# Substitutions in a minibinder against a Saliniramus cupin domain

The binder covered a largely hydrophobic stretch of β-strands, bordered by polar and charged residues, on a cupin domain from Saliniramus. All structures and binding outcomes were computed, and none was measured.

Target: MQKAVSELQAEDDRMRITRWTFAPATETGWHRHAWPYAVVPVQGGMLTVVDSEGERDYEIRTGESYARACGTEHNIVNNSNAPIVFVEIEIKR

Starting binder: QLSFNFGGDLTLESVLEAARERFSKERVEAFVDAFRDDPGEALGDALEEDPRFGLLMALVIAEAVSEKGMSLDEVYEAMRADLELYQ

Predicted starting complex, target first:
Amino acid sequence: MQKAVSELQAEDDRMRITRWTFAPATETGWHRHAWPYAVVPVQGGMLTVVDSEGERDYEIRTGESYARACGTEHNIVNNSNAPIVFVEIEIKR
Amino acid sequence: QLSFNFGGDLTLESVLEAARERFSKERVEAFVDAFRDDPGEALGDALEEDPRFGLLMALVIAEAVSEKGMSLDEVYEAMRADLELYQ
């Protein structure tokens, strides 16, 4: 499966901000978050979240931000027919 | 997880307007001051203390950086300037 595009937007020693663009049939690949982070959907849609417990659909909606603790480990997949875009803000503290 | 109604458009301007409508100048200014010193600590603290406020600030940061291409210093300056629009 092809990789979603990640584009570093800003970073210093306290924060890293990355824009993720998921064309249909793309994935992040398996990864673990070293820092807590916020997710800001810019163009929402239905993602598939794959983790140690399995797969589940997870809808993200434009403007409906959420936060996650560090240590989250998963693969994020766009199995839908439309592009999905979110901004990820990692909090280095 | 929190959301705010933006009247159809998600832009830096609409998100800043949402903050002006929902939170005091004093609360936002405290965040802006903290952000200048340590963006990660400022956002982390905001999310812990008041998740609705913290998630809205995350949205401001994301739109400023992703939509407008701002550096973190430029985000600070934009938020600082927007304080002048508070009642």

Each mutant was built from and compared with the incumbent, the best design so far. Substituted residues are the binder's, and their contact partners are the target's.

## 1. L10I and D45T

Leu10, in a loop, packed against Thr62 and Gly63, while Asp45 in helix 3 formed a salt bridge with Arg93. The bottom line was much poorer predicted binding. Both replacements only grazed their partners, suggesting that lost packing, lost charge pairing or both were responsible.

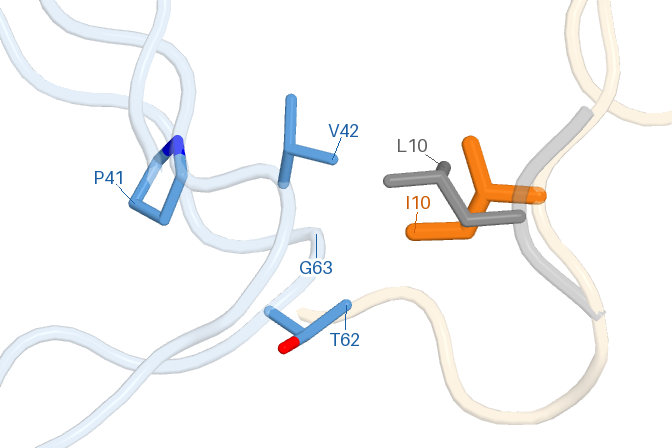
L10I near target Val42, Thr62 and Gly63, with the old side chain gray, the new orange and target residues blue. The close-ups each come from a single predicted structure, whose polar contacts are dashed; the discussion ignores those that don't recur across predictions.

## 2. R22K and S66D

Arg22 in helix 1 had no stable target contact, and Ser66 in helix 4 hydrogen-bonded to Arg19. Predicted binding showed a loss relative to the incumbent. Lys22 made no steady contact either, while Asp66 formed a salt bridge with Arg19 and packed against Val87. These seemingly favorable contacts did not explain the loss.

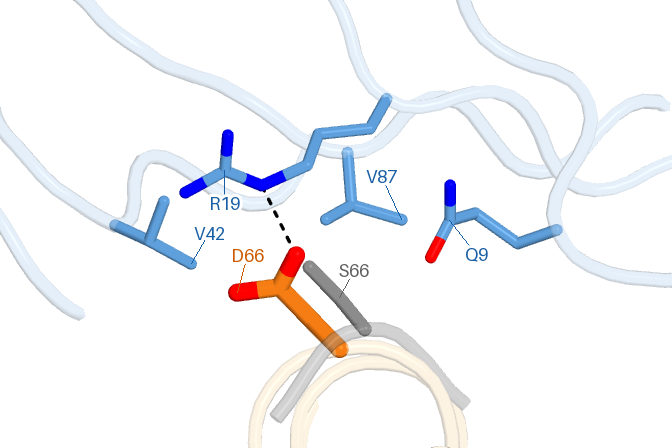
S66D near target Arg19 and Val87.

## 3. F6E and L72V

Loop residue Phe6 brushed Gly63, and Leu72 in helix 5 rested on Ala10 and Asp12. With these substitutions installed, the binder was predicted to be inferior. Glu6 had no steady partner and Val72 only skimmed Ala10, so reduced coverage may have contributed.

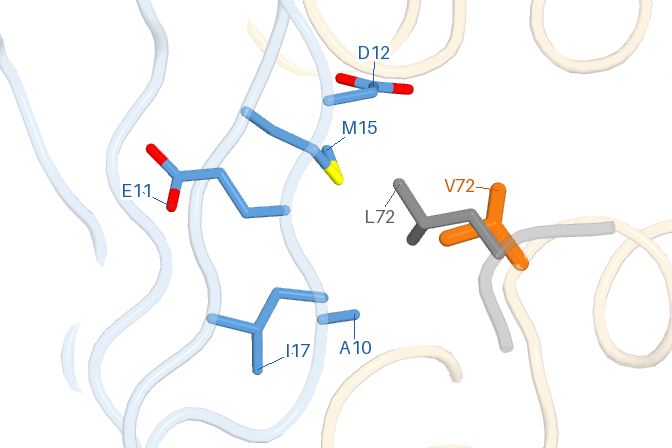
L72V near target Ala10 and Asp12.

## 4. L43K and A58P

Leu43 in helix 3 packed against Met15 and Ile91; Ala58 in helix 4 lightly touched Ala38, Val40 and Ile89. The upshot was far poorer predicted binding, with no reliable pose. Lysine may have put a charge against hydrophobic side chains, and proline may have distorted the helix.

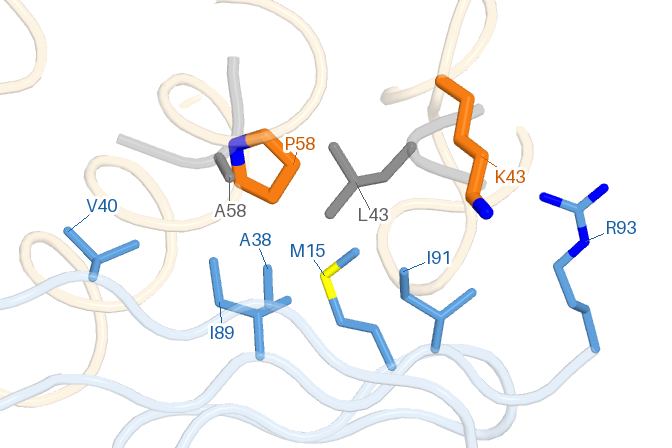
L43K and A58P overlaid on the earlier design's pose, near target Met15, Val40 and Ile91.

## 5. L43V and L72M

Leu43 contacted Met15 and Ile91, and Leu72 contacted Ala10 and Asp12. Modelled binding suffered a large loss against the incumbent. The mutant could not be placed confidently. Although both replacements were hydrophobic, valine may have been too short to fill the space Leu43 occupied.

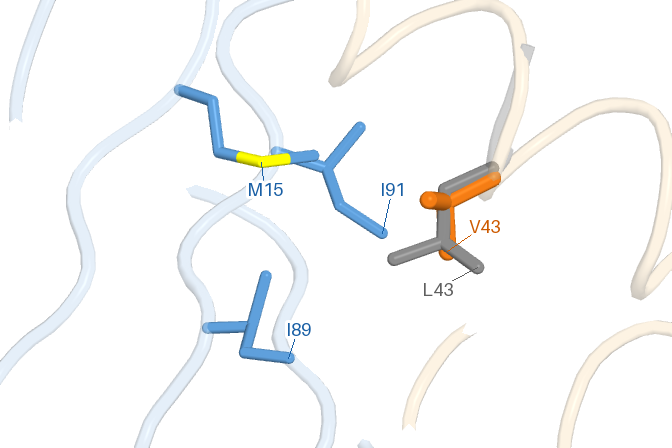
L43V overlaid on the earlier design's pose, near target Met15 and Ile91.

## 6. I61V and V65N

In helix 4, Ile61 lay against Ile89, and Val65 against Gln9, Ala10 and Ile17. With both replaced, the binder was predicted to be greatly inferior. No dependable pose emerged, plausibly because shortening one side chain and making the other polar eroded hydrophobic packing.

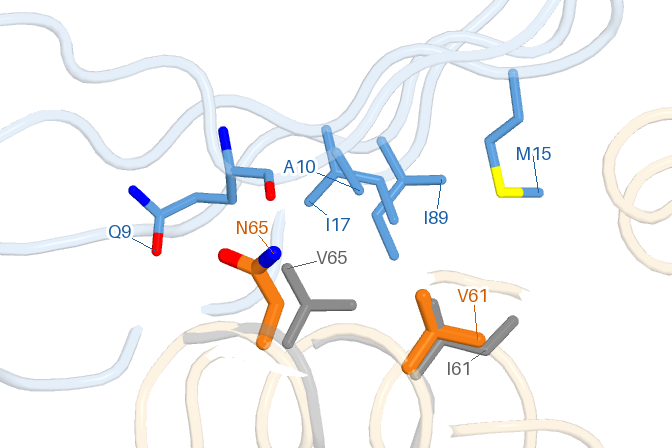
V65N and I61V overlaid on the earlier design's pose, near target Ile17 and Ile89.

## 7. F6Y and L55V

Phe6 grazed Gly63, and Leu55 in helix 4 packed against target Ser65 and Tyr66. The net result was much poorer predicted binding. Val55 kept both partners and Tyr6 remained marginal, leaving the cause unclear. The binder's N-terminal loop did rearrange, with Phe4 replacing Leu2 in backbone pairing with target Ser65.

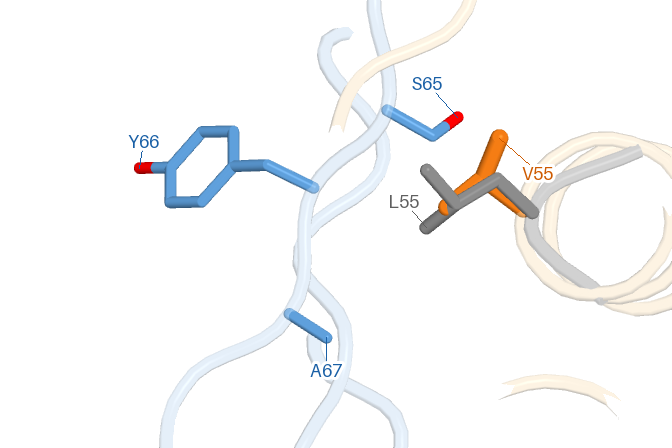
L55V near target Ser65 and Tyr66.

## 8. R52E and S66D

Arg52 in helix 4 had no stable target contact, and Ser66 hydrogen-bonded to Arg19. Predicted binding showed a large gain, and this mutant became the incumbent.

Asp66 again paired with Arg19 and packed against Val87, while Glu52 had no steady partner. Binder Phe35 gained contact with Met15, and Leu55 gained a backbone hydrogen bond to target Ser65 as Leu2 lost its own. Because S66D also appeared in mutant 2, the salt bridge alone could not explain the gain. R52E may have helped indirectly through charge, or R22K may have masked a benefit earlier.

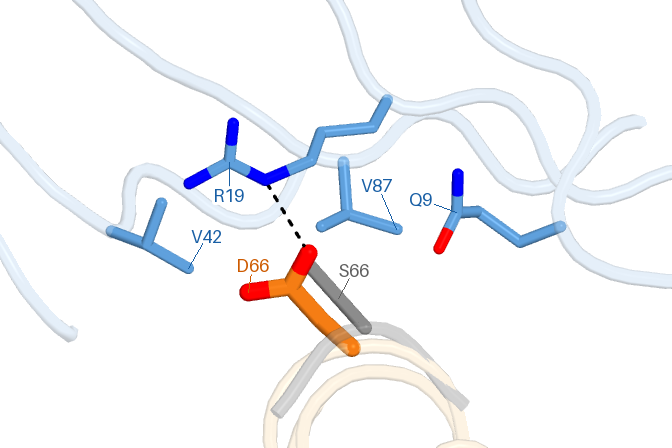
S66D near target Gln9, Arg19 and Val87.

## 9. V65S and D66W

Binder Val65 packed against Gln9, Ala10 and Ile17, and Asp66 contacted Arg19 and Val87. With these substitutions, the binder was predicted to be far inferior. Its pose became uncertain. Serine offered little hydrophobic surface and bulky tryptophan could not form the salt bridge, so either could have been responsible.

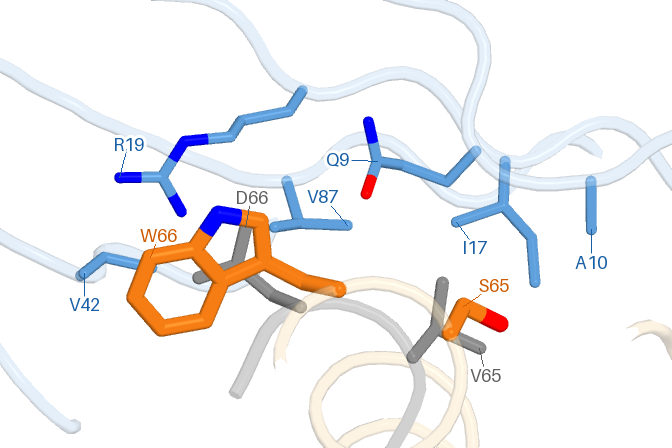
D66W and V65S near target Ile17, Arg19 and Val87.

## 10. E48V and L72A

Glu48 in helix 3 formed a salt bridge with Arg93, and Leu72 now covered Ala10, Glu11, Asp12 and Met15. The bottom line was much poorer predicted binding, without a trustworthy pose. Removing a charge partner for Arg93 and truncating Leu72 probably weakened separate parts of the interface.

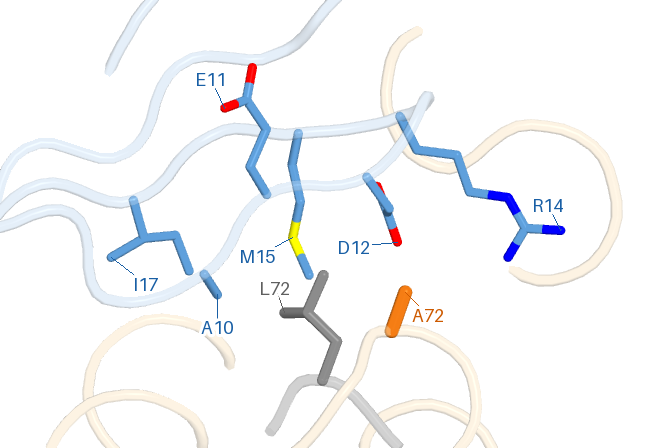
L72A near target Ala10, Asp12 and Met15.

## 11. A62L and V65W

Ala62 in helix 4 sat against Val40 and Val87, and binder Val65 against Gln9, Ala10 and Ile17. Computed binding fell far below the incumbent's. No convincing pose was found, suggesting that the larger side chains crowded the helix off the strands.

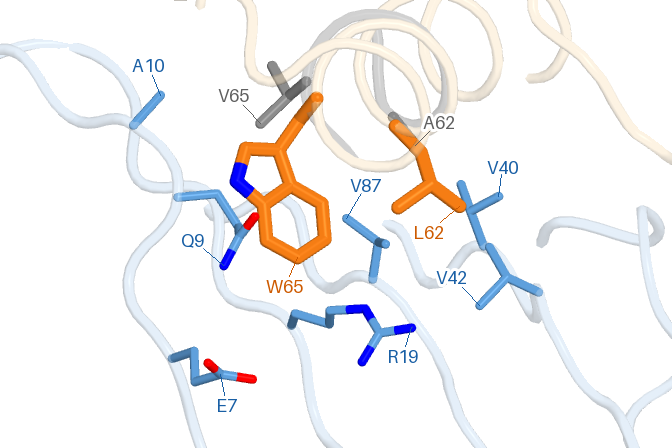
V65W and A62L overlaid on the earlier design's pose, near target Gln9, Val40 and Val87.

## 12. N5D and I61V

Loop residue Asn5 touched Glu64, and Ile61 packed against Met15 and Ile89. With these installed, the binder was predicted to be markedly inferior. Asp5 placed a negative charge beside Glu64, and Val61 lost its predecessor's partners, only brushing Ile17. Repulsion and looser packing were both plausible causes.

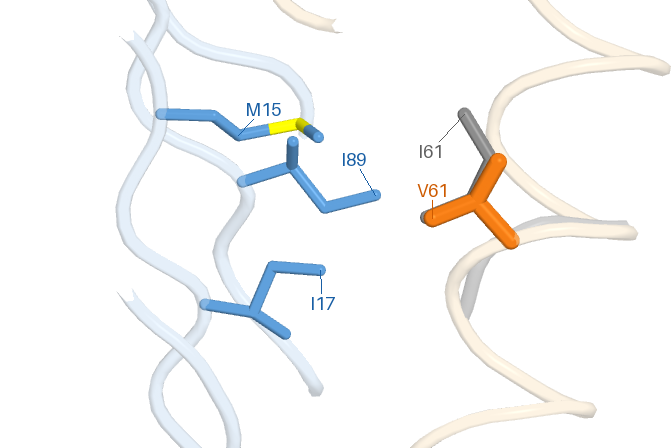
I61V near target Met15, Ile17 and Ile89.

## 13. F6I and P39L

Phe6 skimmed Gly63, and Pro39 in helix 3 packed against Arg14 and Met15. The upshot was much poorer predicted binding. Ile6 stayed marginal, Leu39 kept only Met15, and binder Phe35 lost its packing on Met15. Proline's rigid ring may have helped position this region.

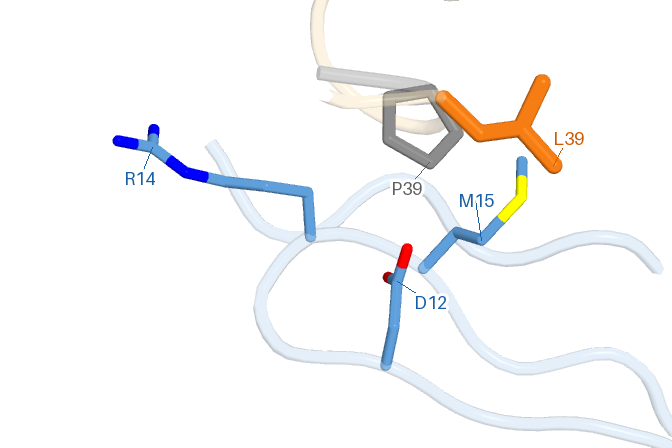
P39L near target Arg14 and Met15.

## 14. F4Q and L59V

The backbone of loop residue Phe4 hydrogen-bonded to that of target Ser65, and Leu59 in helix 4 packed against Val40 and Gly63. Predicted binding showed a gain, making this mutant the incumbent. Gln4 had no steady contact, Val59 kept only Val40, and binder Gln1 lost its hydrogen bond to Tyr58. These losses did not explain the improvement, but suggested that the N-terminal contacts were dispensable.

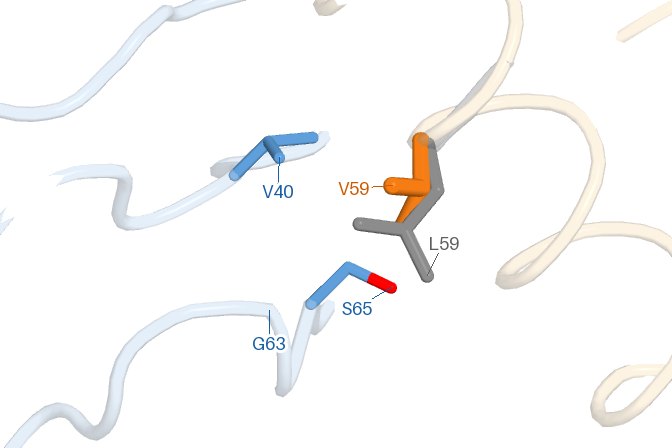
L59V near target Val40 and Gly63.

## 15. Q1T and F35V

Gln1 now had no stable contact, and Phe35 in helix 2 only brushed Met15. With both replaced, the binder was predicted to be far inferior. Thr1 grazed target Ser65, and Val35 had no steady partner. Binder Val65 and Leu72 lost Ala10 and Asp12, respectively, hinting that Phe35 may have supported the interface from within the fold.

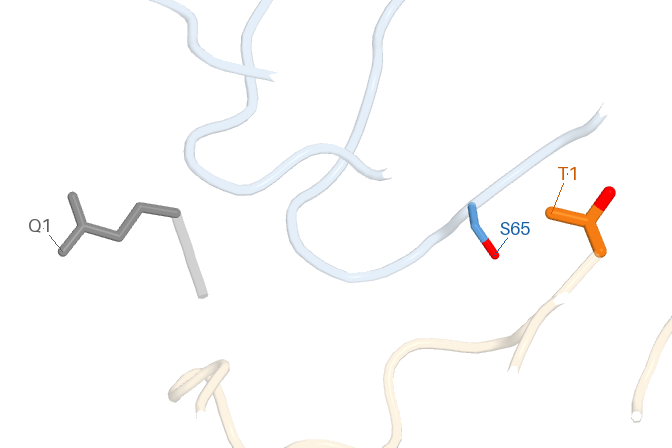
Q1T near target Ser65, with the old binder overlaid on the new pose.

## 16. L55K and L72E

Leu55 packed against target Ser65 and Tyr66, with a backbone hydrogen bond to the former; Leu72 contacted Asp12 and Met15. On balance, predicted binding was about unchanged, and the incumbent stayed. Lys55 retained its Ser65 contacts, and Glu72 packed against Met15 despite the like charge of nearby Asp12. Their long side chains may have supplied enough packing, although opposing effects could also have cancelled.

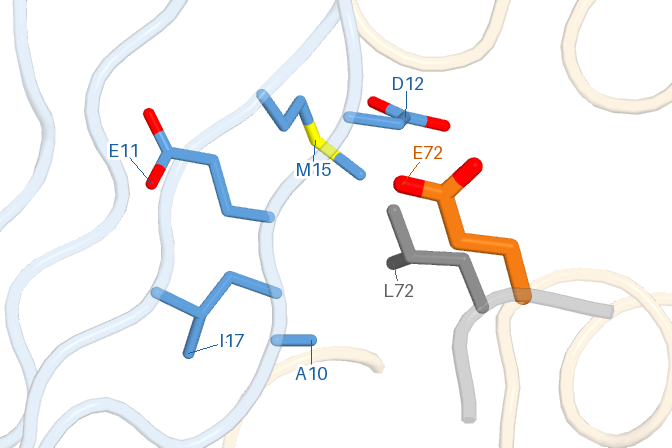
L72E near target Asp12 and Met15.

## Final design and target preferences

Mutant 14 was the best overall, carrying F4Q, R52E, L59V and S66D. It had a confidently modelled interface and much better predicted binding than the starting design.

Final binder: QLSQNFGGDLTLESVLEAARERFSKERVEAFVDAFRDDPGEALGDALEEDPEFGLLMAVVIAEAVDEKGMSLDEVYEAMRADLELYQ

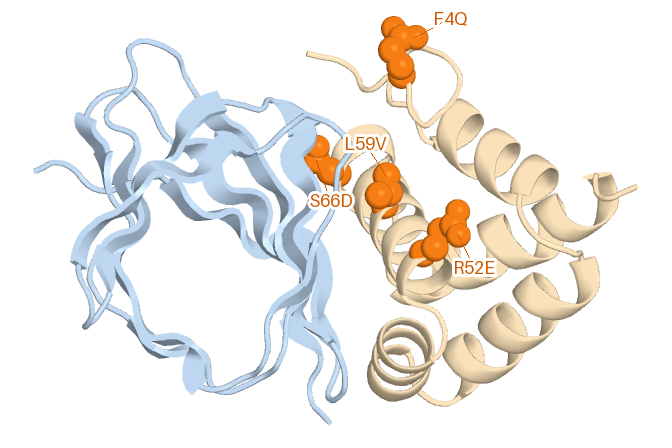
The final complex, with the target pale blue, the binder pale orange and side chains differing from the start as orange spheres.

Substitutions were always paired, so individual preferences remained inferences. The predictions favored closely fitted hydrophobic side chains at the center: binder Leu43 against Met15 and Ile91, Ile61 against Ile89, small Ala62 against Val40 and Val87, and Val65 against Ile17. Leu10 and Pro39 packed at the margins, while position 59 accepted valine, and positions 55 and 72 tolerated long charged residues together.

Around this center, the predictions favored acidic binder residues facing target arginines: Asp38 at Arg14, Asp66 at Arg19 (with Glu52 present), and Glu41, Asp45 and Glu48 at Arg93. They argued against removing these charges, shrinking or enlarging the central side chains, making them polar, or putting proline inside helix 4.